# Substitutions in a minibinder against PhnG

The target is the phosphonate C-P lyase system protein PhnG from Thermodesulfobacteriota.

Target sequence: MEREHLNYYLQQLAKDELDQLCAAVEAEADVEIIQKPTSQTLMIPVRDPINDGSFFSGEVLVSSAIAKVNGISGWSMVMDAAAEKAASVALLDGAYAAGIRTEEITKFALIGKERLEAHQAQQNTKINATRVAFDLL

Starting binder: SMYKAKLKRALYRMFVGLLDMSDDEVKYMRDNVKLIFKVDILAPYRGMSDEDRKRIADLLDEIFDELRVELKAEAAERARRR

Predicted starting complex, target first:
């Protein structure tokens, strides 16, 4: 499991799944919150072809936190104003880097990956069904 | 540019608590942010060109290079005041 994928996969987990993993890590490791959850707005630029400049076409809200697990730092960047999820993912990222419960964290991250792939497969089915209906007209 | 300054400020606030990061940790953070940008943040904007997507990815690389230097300077400043 590549560490840079942990944030993307673990944030797909439900609260009870994240709580279970975090409780397991806390039972056997020193955990400290270094930076409490904070939310930031990320602007999406769009280039103005007439003026050769840019302007904002949208915004995305993200949350982040920093934890230490046995002195090893973990960090999170999760979508939306999800302060609790940001704290949990930061803890699990640090635990993975510290070698704590890495097999269990990987197992749950793969569950998160499967949920993403299932969602994309469902979206692709809806797109294909719409295209077929259009083509029959 | 104004967009770079805003994005850099947001990223600085997200990881300023990691003042003692190694170069490998900075690389991991950059790759993590670039992945989330690619798959979650920019993906819904289907009208955005591949050129614009690459420009934002390059901008993230530039921002992380600057933040690495700035965070090391901040860490050194805080160490002097202890």
């Amino acid at each position: 499991m590549e560490r840079e994928h942990l944030n993307y996969y673990l944030q797909q987990l439900a609260k009870d799944e994240l709580d279970q993993l975090c409780a397991a890590v806390e039972a056997e490791a020193d955990v400290e919150i270094i930076q409490k959850p904070t939310s930031q707005t990320l602007m999406i630029p769009v280039r103005d072809p007439i003026n050769d400049g840019s302007f904002f076409s949208g915004e995305v809200l993200v949350s982040s936190a920093i934890a230490k697990v046995n002195g090893i730092s973990g960090w999170s960047m999760v979508m939306d104003a999800a302060a609790e999820k940001a704290a949990s993912v930061a803890l699990l990222d640090g635990a993975y880097a510290a070698g704590i419960r890495t097999e269990e964290i990987t197992k749950f991250a793969l569950i998160g990956k499967e949920r993403l792939e299932a969602h994309q497969a469902q979206q692709n089915t809806k797109i294909n069904a719409t295209r077929v209906a259009f083509d029959l007209l | 540019s104004m967009y770079k300054a805003k994005l850099k400020r947001a990223l600085y606030r997200m990881f300023v608590g990691l003042l003692d990061m190694s170069d490998d940790e900075v690389k991991y953070m950059r790759d993590n942010v670039k992945l989330i940008f690619k798959v979650d943040i920019l993906a819904p904007y289907r009208g955005m060109s591949d050129e614009d997507r690459k420009r934002i990815a390059d901008l993230l690389d530039e921002i992380f290079d600057e933040l690495r230097v700035e965070l090391k300077a901040e860490a050194a400043e805080r160490a002097r005041r202890r």

All structures are computed, and each change is judged by how its modelled interface scores, not by measurement.

## Round 1: tyrosine 28 to glutamine, valine 33 to arginine, tyrosine 45 to phenylalanine

On the binder's second helix, Tyr28 touches the target's Arg3 and Glu4 and hydrogen-bonds to its Asp93, while Val33 meets target Trp75 and Met77. Loop residue Tyr45 rests on target Ile44.

The variant is far inferior by the score, so the start remains the working design. No reliable pose emerges. Burying arginine against hydrophobic residues is one plausible cause.

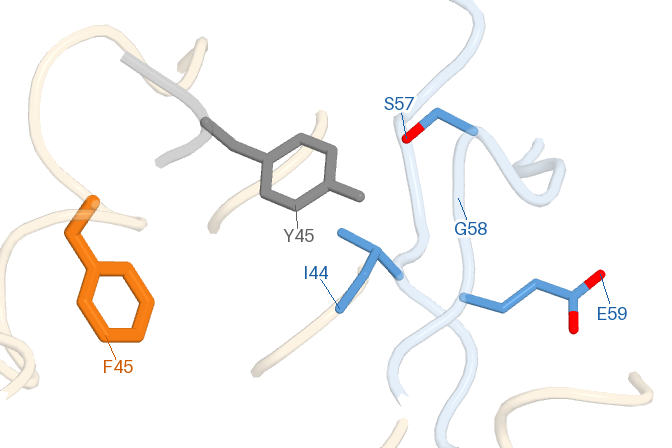
Tyrosine 45 to phenylalanine, overlaid on the earlier pose near target Ile44 and Gly58, with the old side chain gray, the new one orange and target residues blue. Only one of the repeated predictions is pictured each time, with dashes for its possible hydrogen bonds; the description keeps to bonds found in a majority of the models.

## Round 2: tyrosine 3 to methionine, leucine 18 to valine

Tyr3, in the binder's first helix, touches target Met43, Pro45 and Phe56 and hydrogen-bonds to that methionine's backbone. Loop residue Leu18 covers target Ile66 and Trp75.

The pair is predicted to weaken binding and is dropped. Met3 lacks the hydroxyl and loses target Met43, while the shorter Val18 trades target Trp75 for Ser73. Either loss could matter.

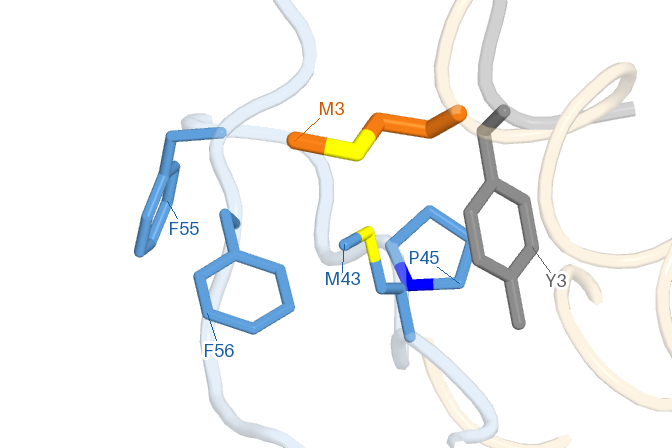
Tyrosine 3 to methionine beside target Met43, Pro45 and Phe56.

## Round 3: methionine 14 to phenylalanine, leucine 18 to serine, aspartate 52 to arginine

The binder's first-helix Met14 nestles among target Gln40, Val62, Ser64 and Trp75, with backbone hydrogen bonds to target Gln35 and Trp75. Leu18 shares that tryptophan, and third-helix Asp52 forms a salt bridge with target Arg47.

This set is inferior by the score. Phe14 and Ser18 both lose the tryptophan, and Arg52 replaces the salt bridge with a like charge, leaving several possible causes.

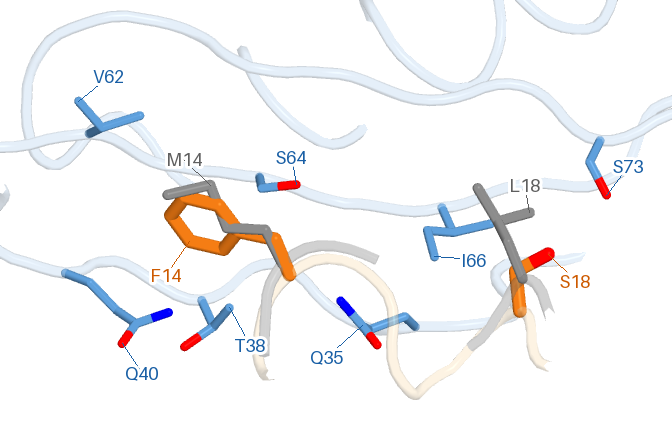
Methionine 14 to phenylalanine and leucine 18 to serine near target Gln40, Val62 and Ile66.

## Round 4: arginine 13 to phenylalanine, valine 33 to isoleucine, glutamate 51 to glutamine

Binder Arg13 lies against target Gln40 and bonds through its backbone to target Gln35. Val33 touches target Trp75 and Met77, and Glu51 grazes target Arg47.

Weaker binding is predicted. Phe13 and Ile33 keep their partners and Gln51 has none, so these contacts explain little, though binder Met14 and Leu18 each lose an interaction with target Trp75.

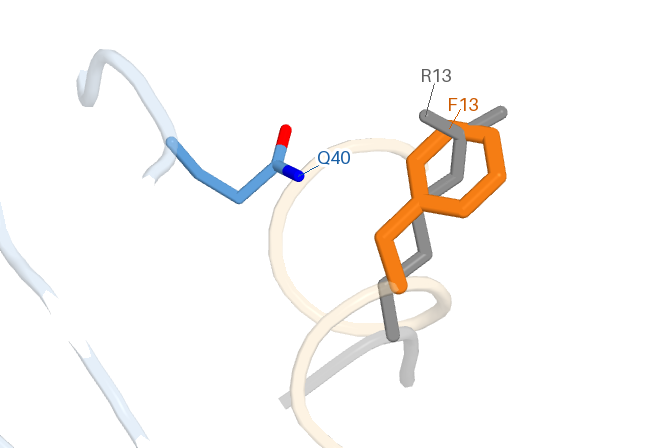
Arginine 13 to phenylalanine against target Gln40.

## Round 5: leucine 7 to proline, valine 16 to threonine, isoleucine 36 to valine

The binder's Leu7 and Val16 only brush target Leu42 and Gln35, respectively, while Ile36 presses on target Met77.

The changes are predicted to weaken binding greatly, and the binder has no dependable placement. Proline cannot donate a backbone hydrogen bond and may disrupt the first helix.

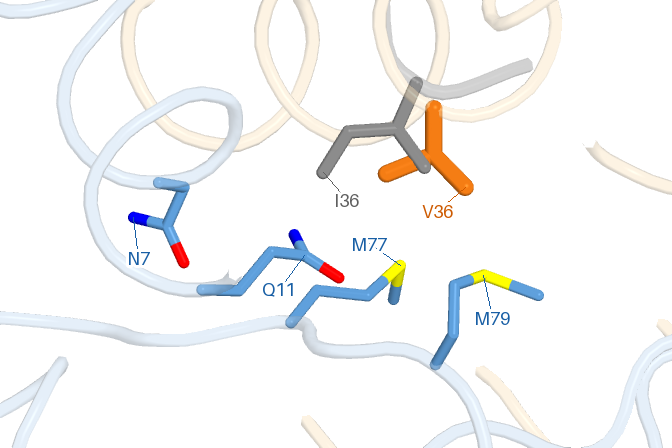
Isoleucine 36 to valine near target Met77 and Met79.

## Round 6: methionine 29 to glycine, leucine 42 to methionine, glutamate 51 to aspartate

On the binder's second helix, Met29 touches target Trp75 and Leu42 touches target Ile44. Glu51 skims target Arg47.

The result is inferior by the score. None of the replacements holds a steady target contact. Losing two hydrophobic contacts probably hurts, and glycine may also loosen the helix.

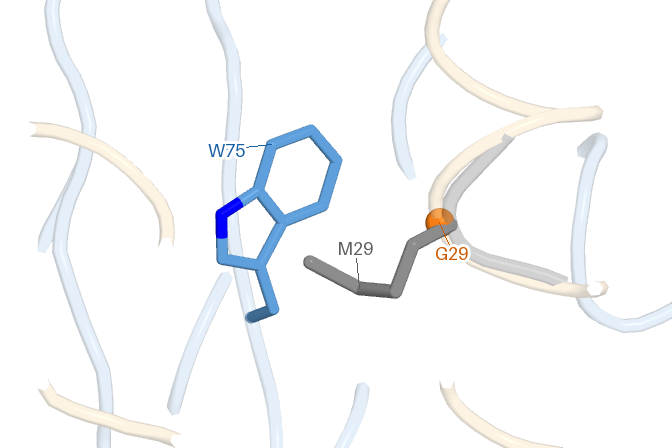
Methionine 29 to glycine beside target Trp75.

## Round 7: methionine 2 to asparagine, isoleucine 41 to phenylalanine

Binder Met2 has no lasting target contact, whereas Ile41 fits against target Ile44, Val60 and Met79.

Binding is predicted to weaken. Asn2 is likewise unengaged. Phe41 keeps target Met79 but otherwise meets target Tyr8 and Gln11, suggesting that the ring is too bulky for isoleucine's niche.

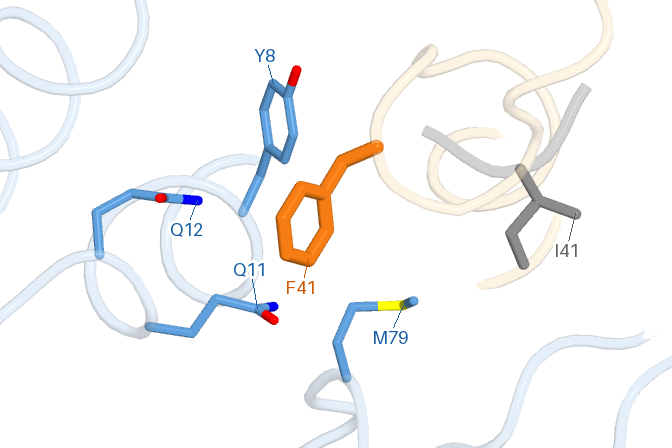
Isoleucine 41 to phenylalanine, with the old binder overlaid on the new pose, near target Tyr8, Gln11 and Met79.

## Round 8: leucine 7 to tyrosine, asparagine 32 to tyrosine, aspartate 40 to methionine

Binder Leu7 grazes target Leu42. On the second helix, Asn32 meets target Glu4, Asn7 and Trp75, and Asp40 meets target Tyr8 and Met79.

The score is essentially unchanged, and the working design stays. Tyr7 and Tyr32 hydrogen-bond to the target backbone at Met43 and Met77, respectively, and Met40 adds target Gln11. Binder Tyr3 and Met14 each lose a hydrogen bond, perhaps cancelling the gains.

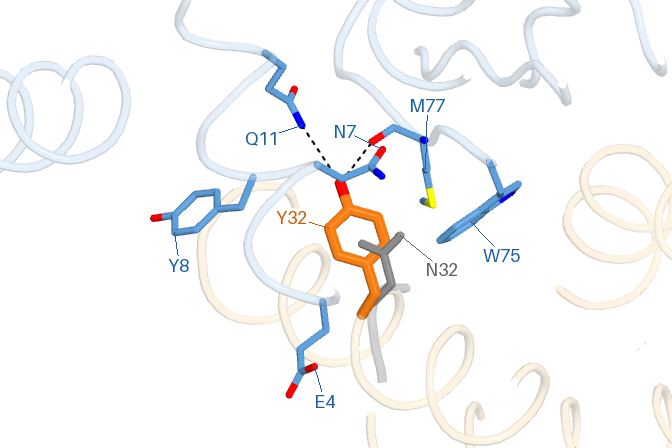
Asparagine 32 to tyrosine among target Glu4, Asn7, Trp75 and Met77.

## Round 9: methionine 29 to isoleucine, proline 44 to lysine, tyrosine 45 to phenylalanine

Binder Met29 leans on target Trp75. In the loop after the second helix, Pro44 has no steady partner and Tyr45 touches target Ile44.

The combination is inferior by the score. Ile29 keeps its contact, Lys44 reaches target Met79, and Phe45 adds target Val46, Gly58 and Val60. However, binder Tyr3's hydrogen bond and Asp52's salt bridge disappear, possibly outweighing the extra packing.

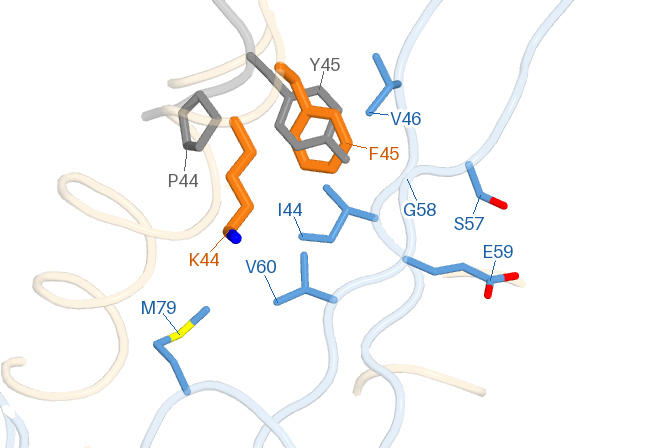
Tyrosine 45 to phenylalanine and proline 44 to lysine near target Ile44, Val60 and Met79.

## Round 10: valine 16 to isoleucine, asparagine 32 to serine

Binder Val16 lightly touches target Gln35, and Asn32 sits against target Glu4, Asn7 and Trp75.

Predicted binding is about the same, and neither substitution is kept. Ile16 remains peripheral. Ser32 gives up target Asn7 but hydrogen-bonds to the backbone of target Glu4. Asparagine seems dispensable here.

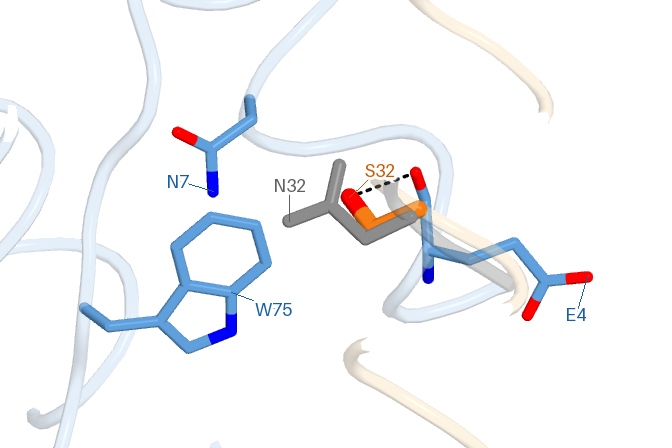
Asparagine 32 to serine near target Glu4, Asn7 and Trp75.

## Round 11: methionine 14 to phenylalanine, leucine 42 to valine

Binder Met14 occupies the target's strand surface between Gln40 and Trp75, and binder Leu42 contacts target Ile44.

This pair is far inferior by the score. Phe14 gains target Thr38 and Met77 but again loses Trp75, while Val42 no longer reaches target Ile44. A rigid ring may fit where methionine sat only by shifting its surroundings.

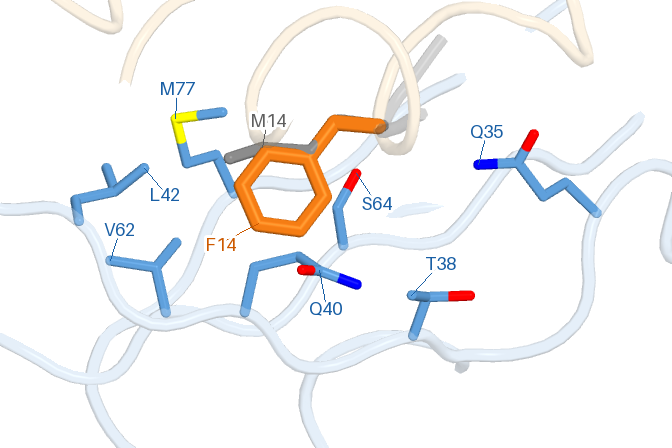
Methionine 14 to phenylalanine among target Thr38, Gln40, Val62 and Met77.

## Round 12: methionine 14 to arginine, aspartate 40 to lysine, tyrosine 45 to phenylalanine

The binder's Met14 contacts include target Val62 and Trp75. Asp40 touches target Tyr8 and Met79, and Tyr45 touches target Ile44.

Much weaker binding is predicted, with no trustworthy pose to inspect. Two new positive charges beside largely hydrophobic surfaces could be responsible.

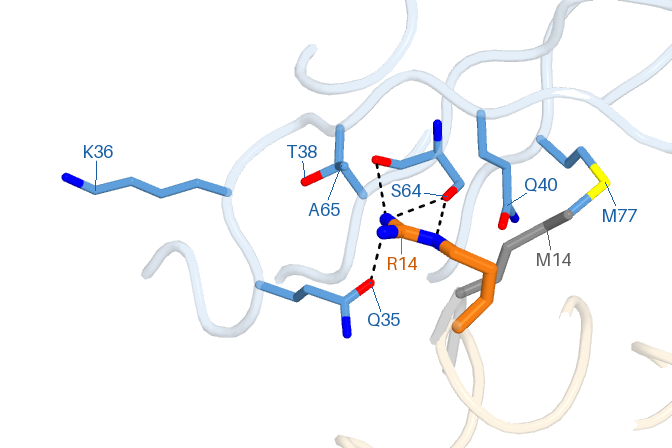
Methionine 14 to arginine near target Thr38, Gln40 and Ser64.

## Round 13: methionine 14 to leucine, valine 39 to leucine

Binder Met14 reaches across to target Val62 and Trp75, and second-helix Val39 rests on target Tyr8.

The variant is inferior by the score. Leu39 keeps its partner, but Leu14 loses both of those target residues while retaining Gln40 and Ser64. Hydrophobicity alone seems insufficient without methionine's flexible reach.

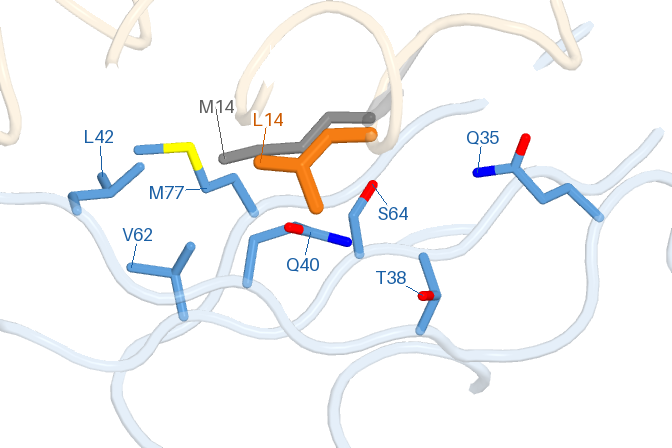
Methionine 14 to leucine near target Gln40, Val62 and Ser64.

## Round 14: lysine 6 to asparagine, methionine 14 to arginine, aspartate 40 to glutamate

Binder Lys6 lies on target Phe56, Met14 on the patch around target Val62, and Asp40 on target Tyr8 and Met79.

The substitutions are predicted to weaken binding sharply. Asn6 loses contact, while Glu40 keeps both partners. Arg14 hydrogen-bonds to target Gln40 and Ser64 but abandons Val62 and Trp75, probably a poor exchange.

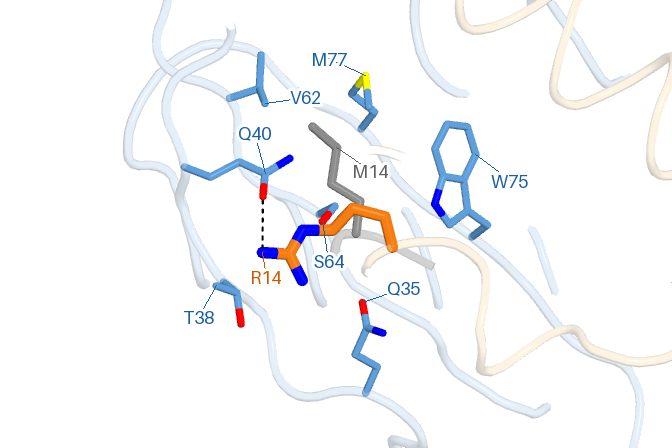
Methionine 14 to arginine among target Gln40, Ser64 and Trp75.

## Round 15: alanine 10 to methionine, arginine 13 to tyrosine

Binder Ala10 and Arg13, one helical turn apart, both touch target Gln40.

The design is far inferior by the score. Met10 extends to target Leu42, but Tyr13 loses target Gln40, and binder Met14 loses target Val62 and its bond to Trp75. Added bulk at position 10 may push the helix away.

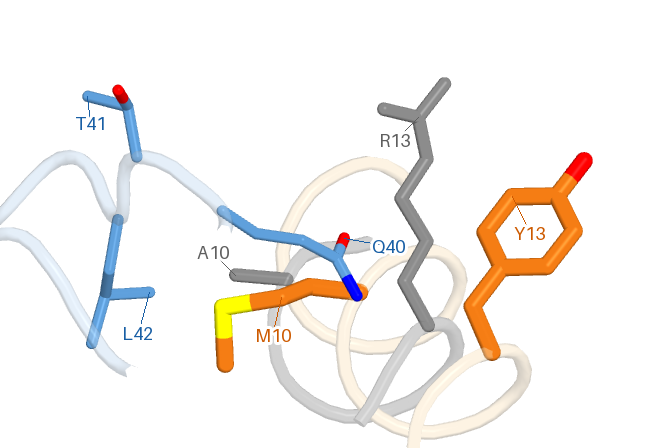
Alanine 10 to methionine and arginine 13 to tyrosine near target Gln40 and Leu42.

## Round 16: asparagine 32 to leucine, leucine 35 to tyrosine

Binder Asn32 touches target Glu4, Asn7 and Trp75, while Leu35 lies against His5 and Tyr8 on the target's first helix.

The pair is predicted to strengthen binding and becomes the working design. Leu32 keeps target Glu4 and Asn7, and Tyr35 spans target Glu4, His5 and Tyr8. The broader ring may cover this helix better, and leucine may stabilize the binder's helix, but their effects are not separated.

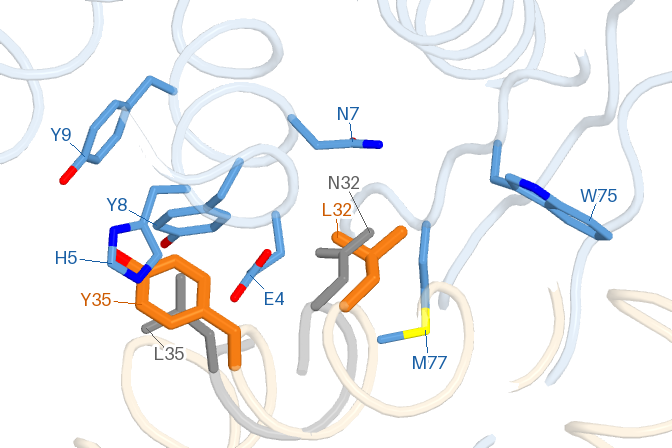
Asparagine 32 to leucine and leucine 35 to tyrosine along target Glu4, His5, Asn7 and Tyr8.

## Round 17: arginine 13 to tyrosine, phenylalanine 15 to leucine, valine 33 to isoleucine

In the updated binder, Arg13 touches target Gln40, Phe15 touches target Trp75, and Val33 touches target Met77.

The variant is superior by the score, and all three substitutions carry forward. Each keeps its partner. The backbones of binder Tyr13 and Val16 gain hydrogen bonds to target Gln35, and Met14 regains its packing and bond with target Trp75. Leu15 may let the helix settle closer. Tyr13 and Ile33 each appeared earlier in inferior variants, so context evidently matters.

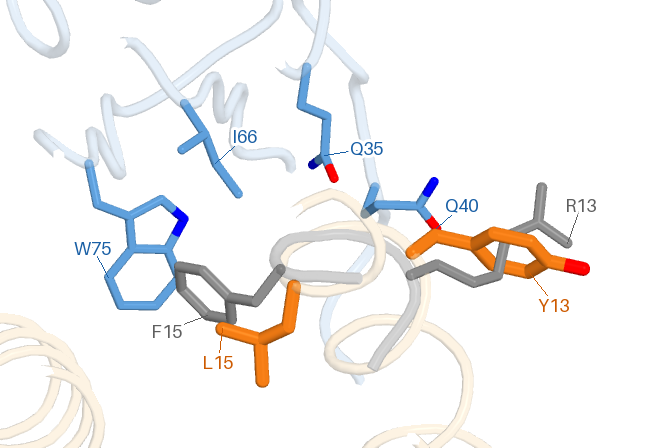
Arginine 13 to tyrosine and phenylalanine 15 to leucine near target Gln35, Gln40 and Trp75.

## Round 18: leucine 18 to phenylalanine, arginine 46 to lysine, arginine 55 to glutamate

Binder Leu18 now contacts target Ile34 and Ile66. Arg46 brushes target Asn124 and Ile127, and Arg55 lies against target Arg47 despite their like charges.

The set is predicted to weaken binding and is discarded. Phe18 trades target Ile34 for Ser73 and Trp75, Lys46 disengages, and Glu55 forms no salt bridge. Binder Val16, Tyr28 and Asp40 lose hydrogen bonds, perhaps because the ring shifts the fit.

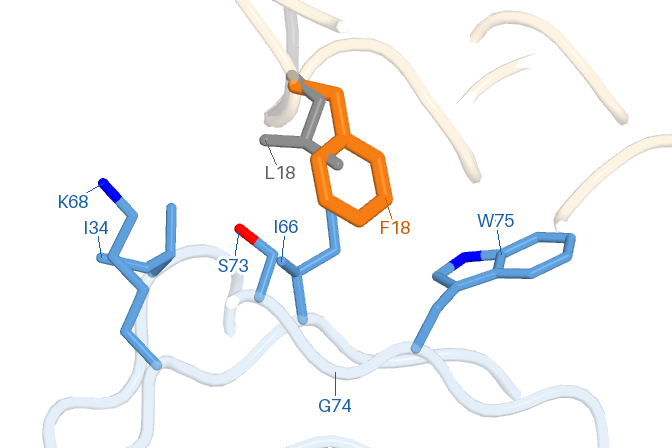
Leucine 18 to phenylalanine among target Ile34, Ile66, Ser73 and Trp75.

## The resulting design and what PhnG favors

The best design comes from round 17, carrying Tyr13, Leu15, Leu32, Ile33 and Tyr35. It is far superior to the start by the score, with a confidently modelled interface.

Final binder: SMYKAKLKRALYYMLVGLLDMSDDEVKYMRDLIKYIFKVDILAPYRGMSDEDRKRIADLLDEIFDELRVELKAEAAERARRR

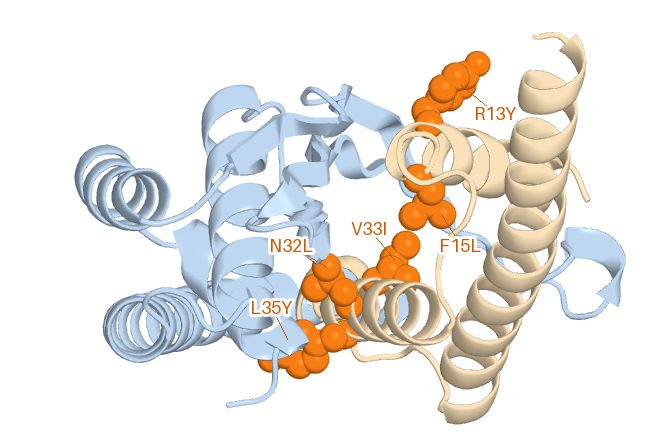
The final complex, with the target pale blue, the binder pale orange and the side chains that differ from the start as orange spheres.

The predictions favor hydrophobic coverage of the target's strands around Val62, Ile66, Trp75 and Met77. On the binder, that means flexible methionine at 14 and leucine at 18, since every variant replacing either scored lower, supported by Leu15, Met29, Ile33 and Ile36. Backbone hydrogen bonds to target Gln35 secure this region, and small Ala10 appears to leave room for target Gln40.

Along the target's first helix, the predictions favor binder Leu32 and aromatic Tyr35, with Tyr28 bonding to target Asp93. Binder Ile41 suits the niche at target Ile44, Val60 and Met79, and acidic Asp52 complements target Arg47.

They disfavor charge at binder positions 14 and 33, extra bulk at 10 and 41, and proline or glycine within the contacting helices. Because the substitutions always came in groups, each single-position preference remains an inference.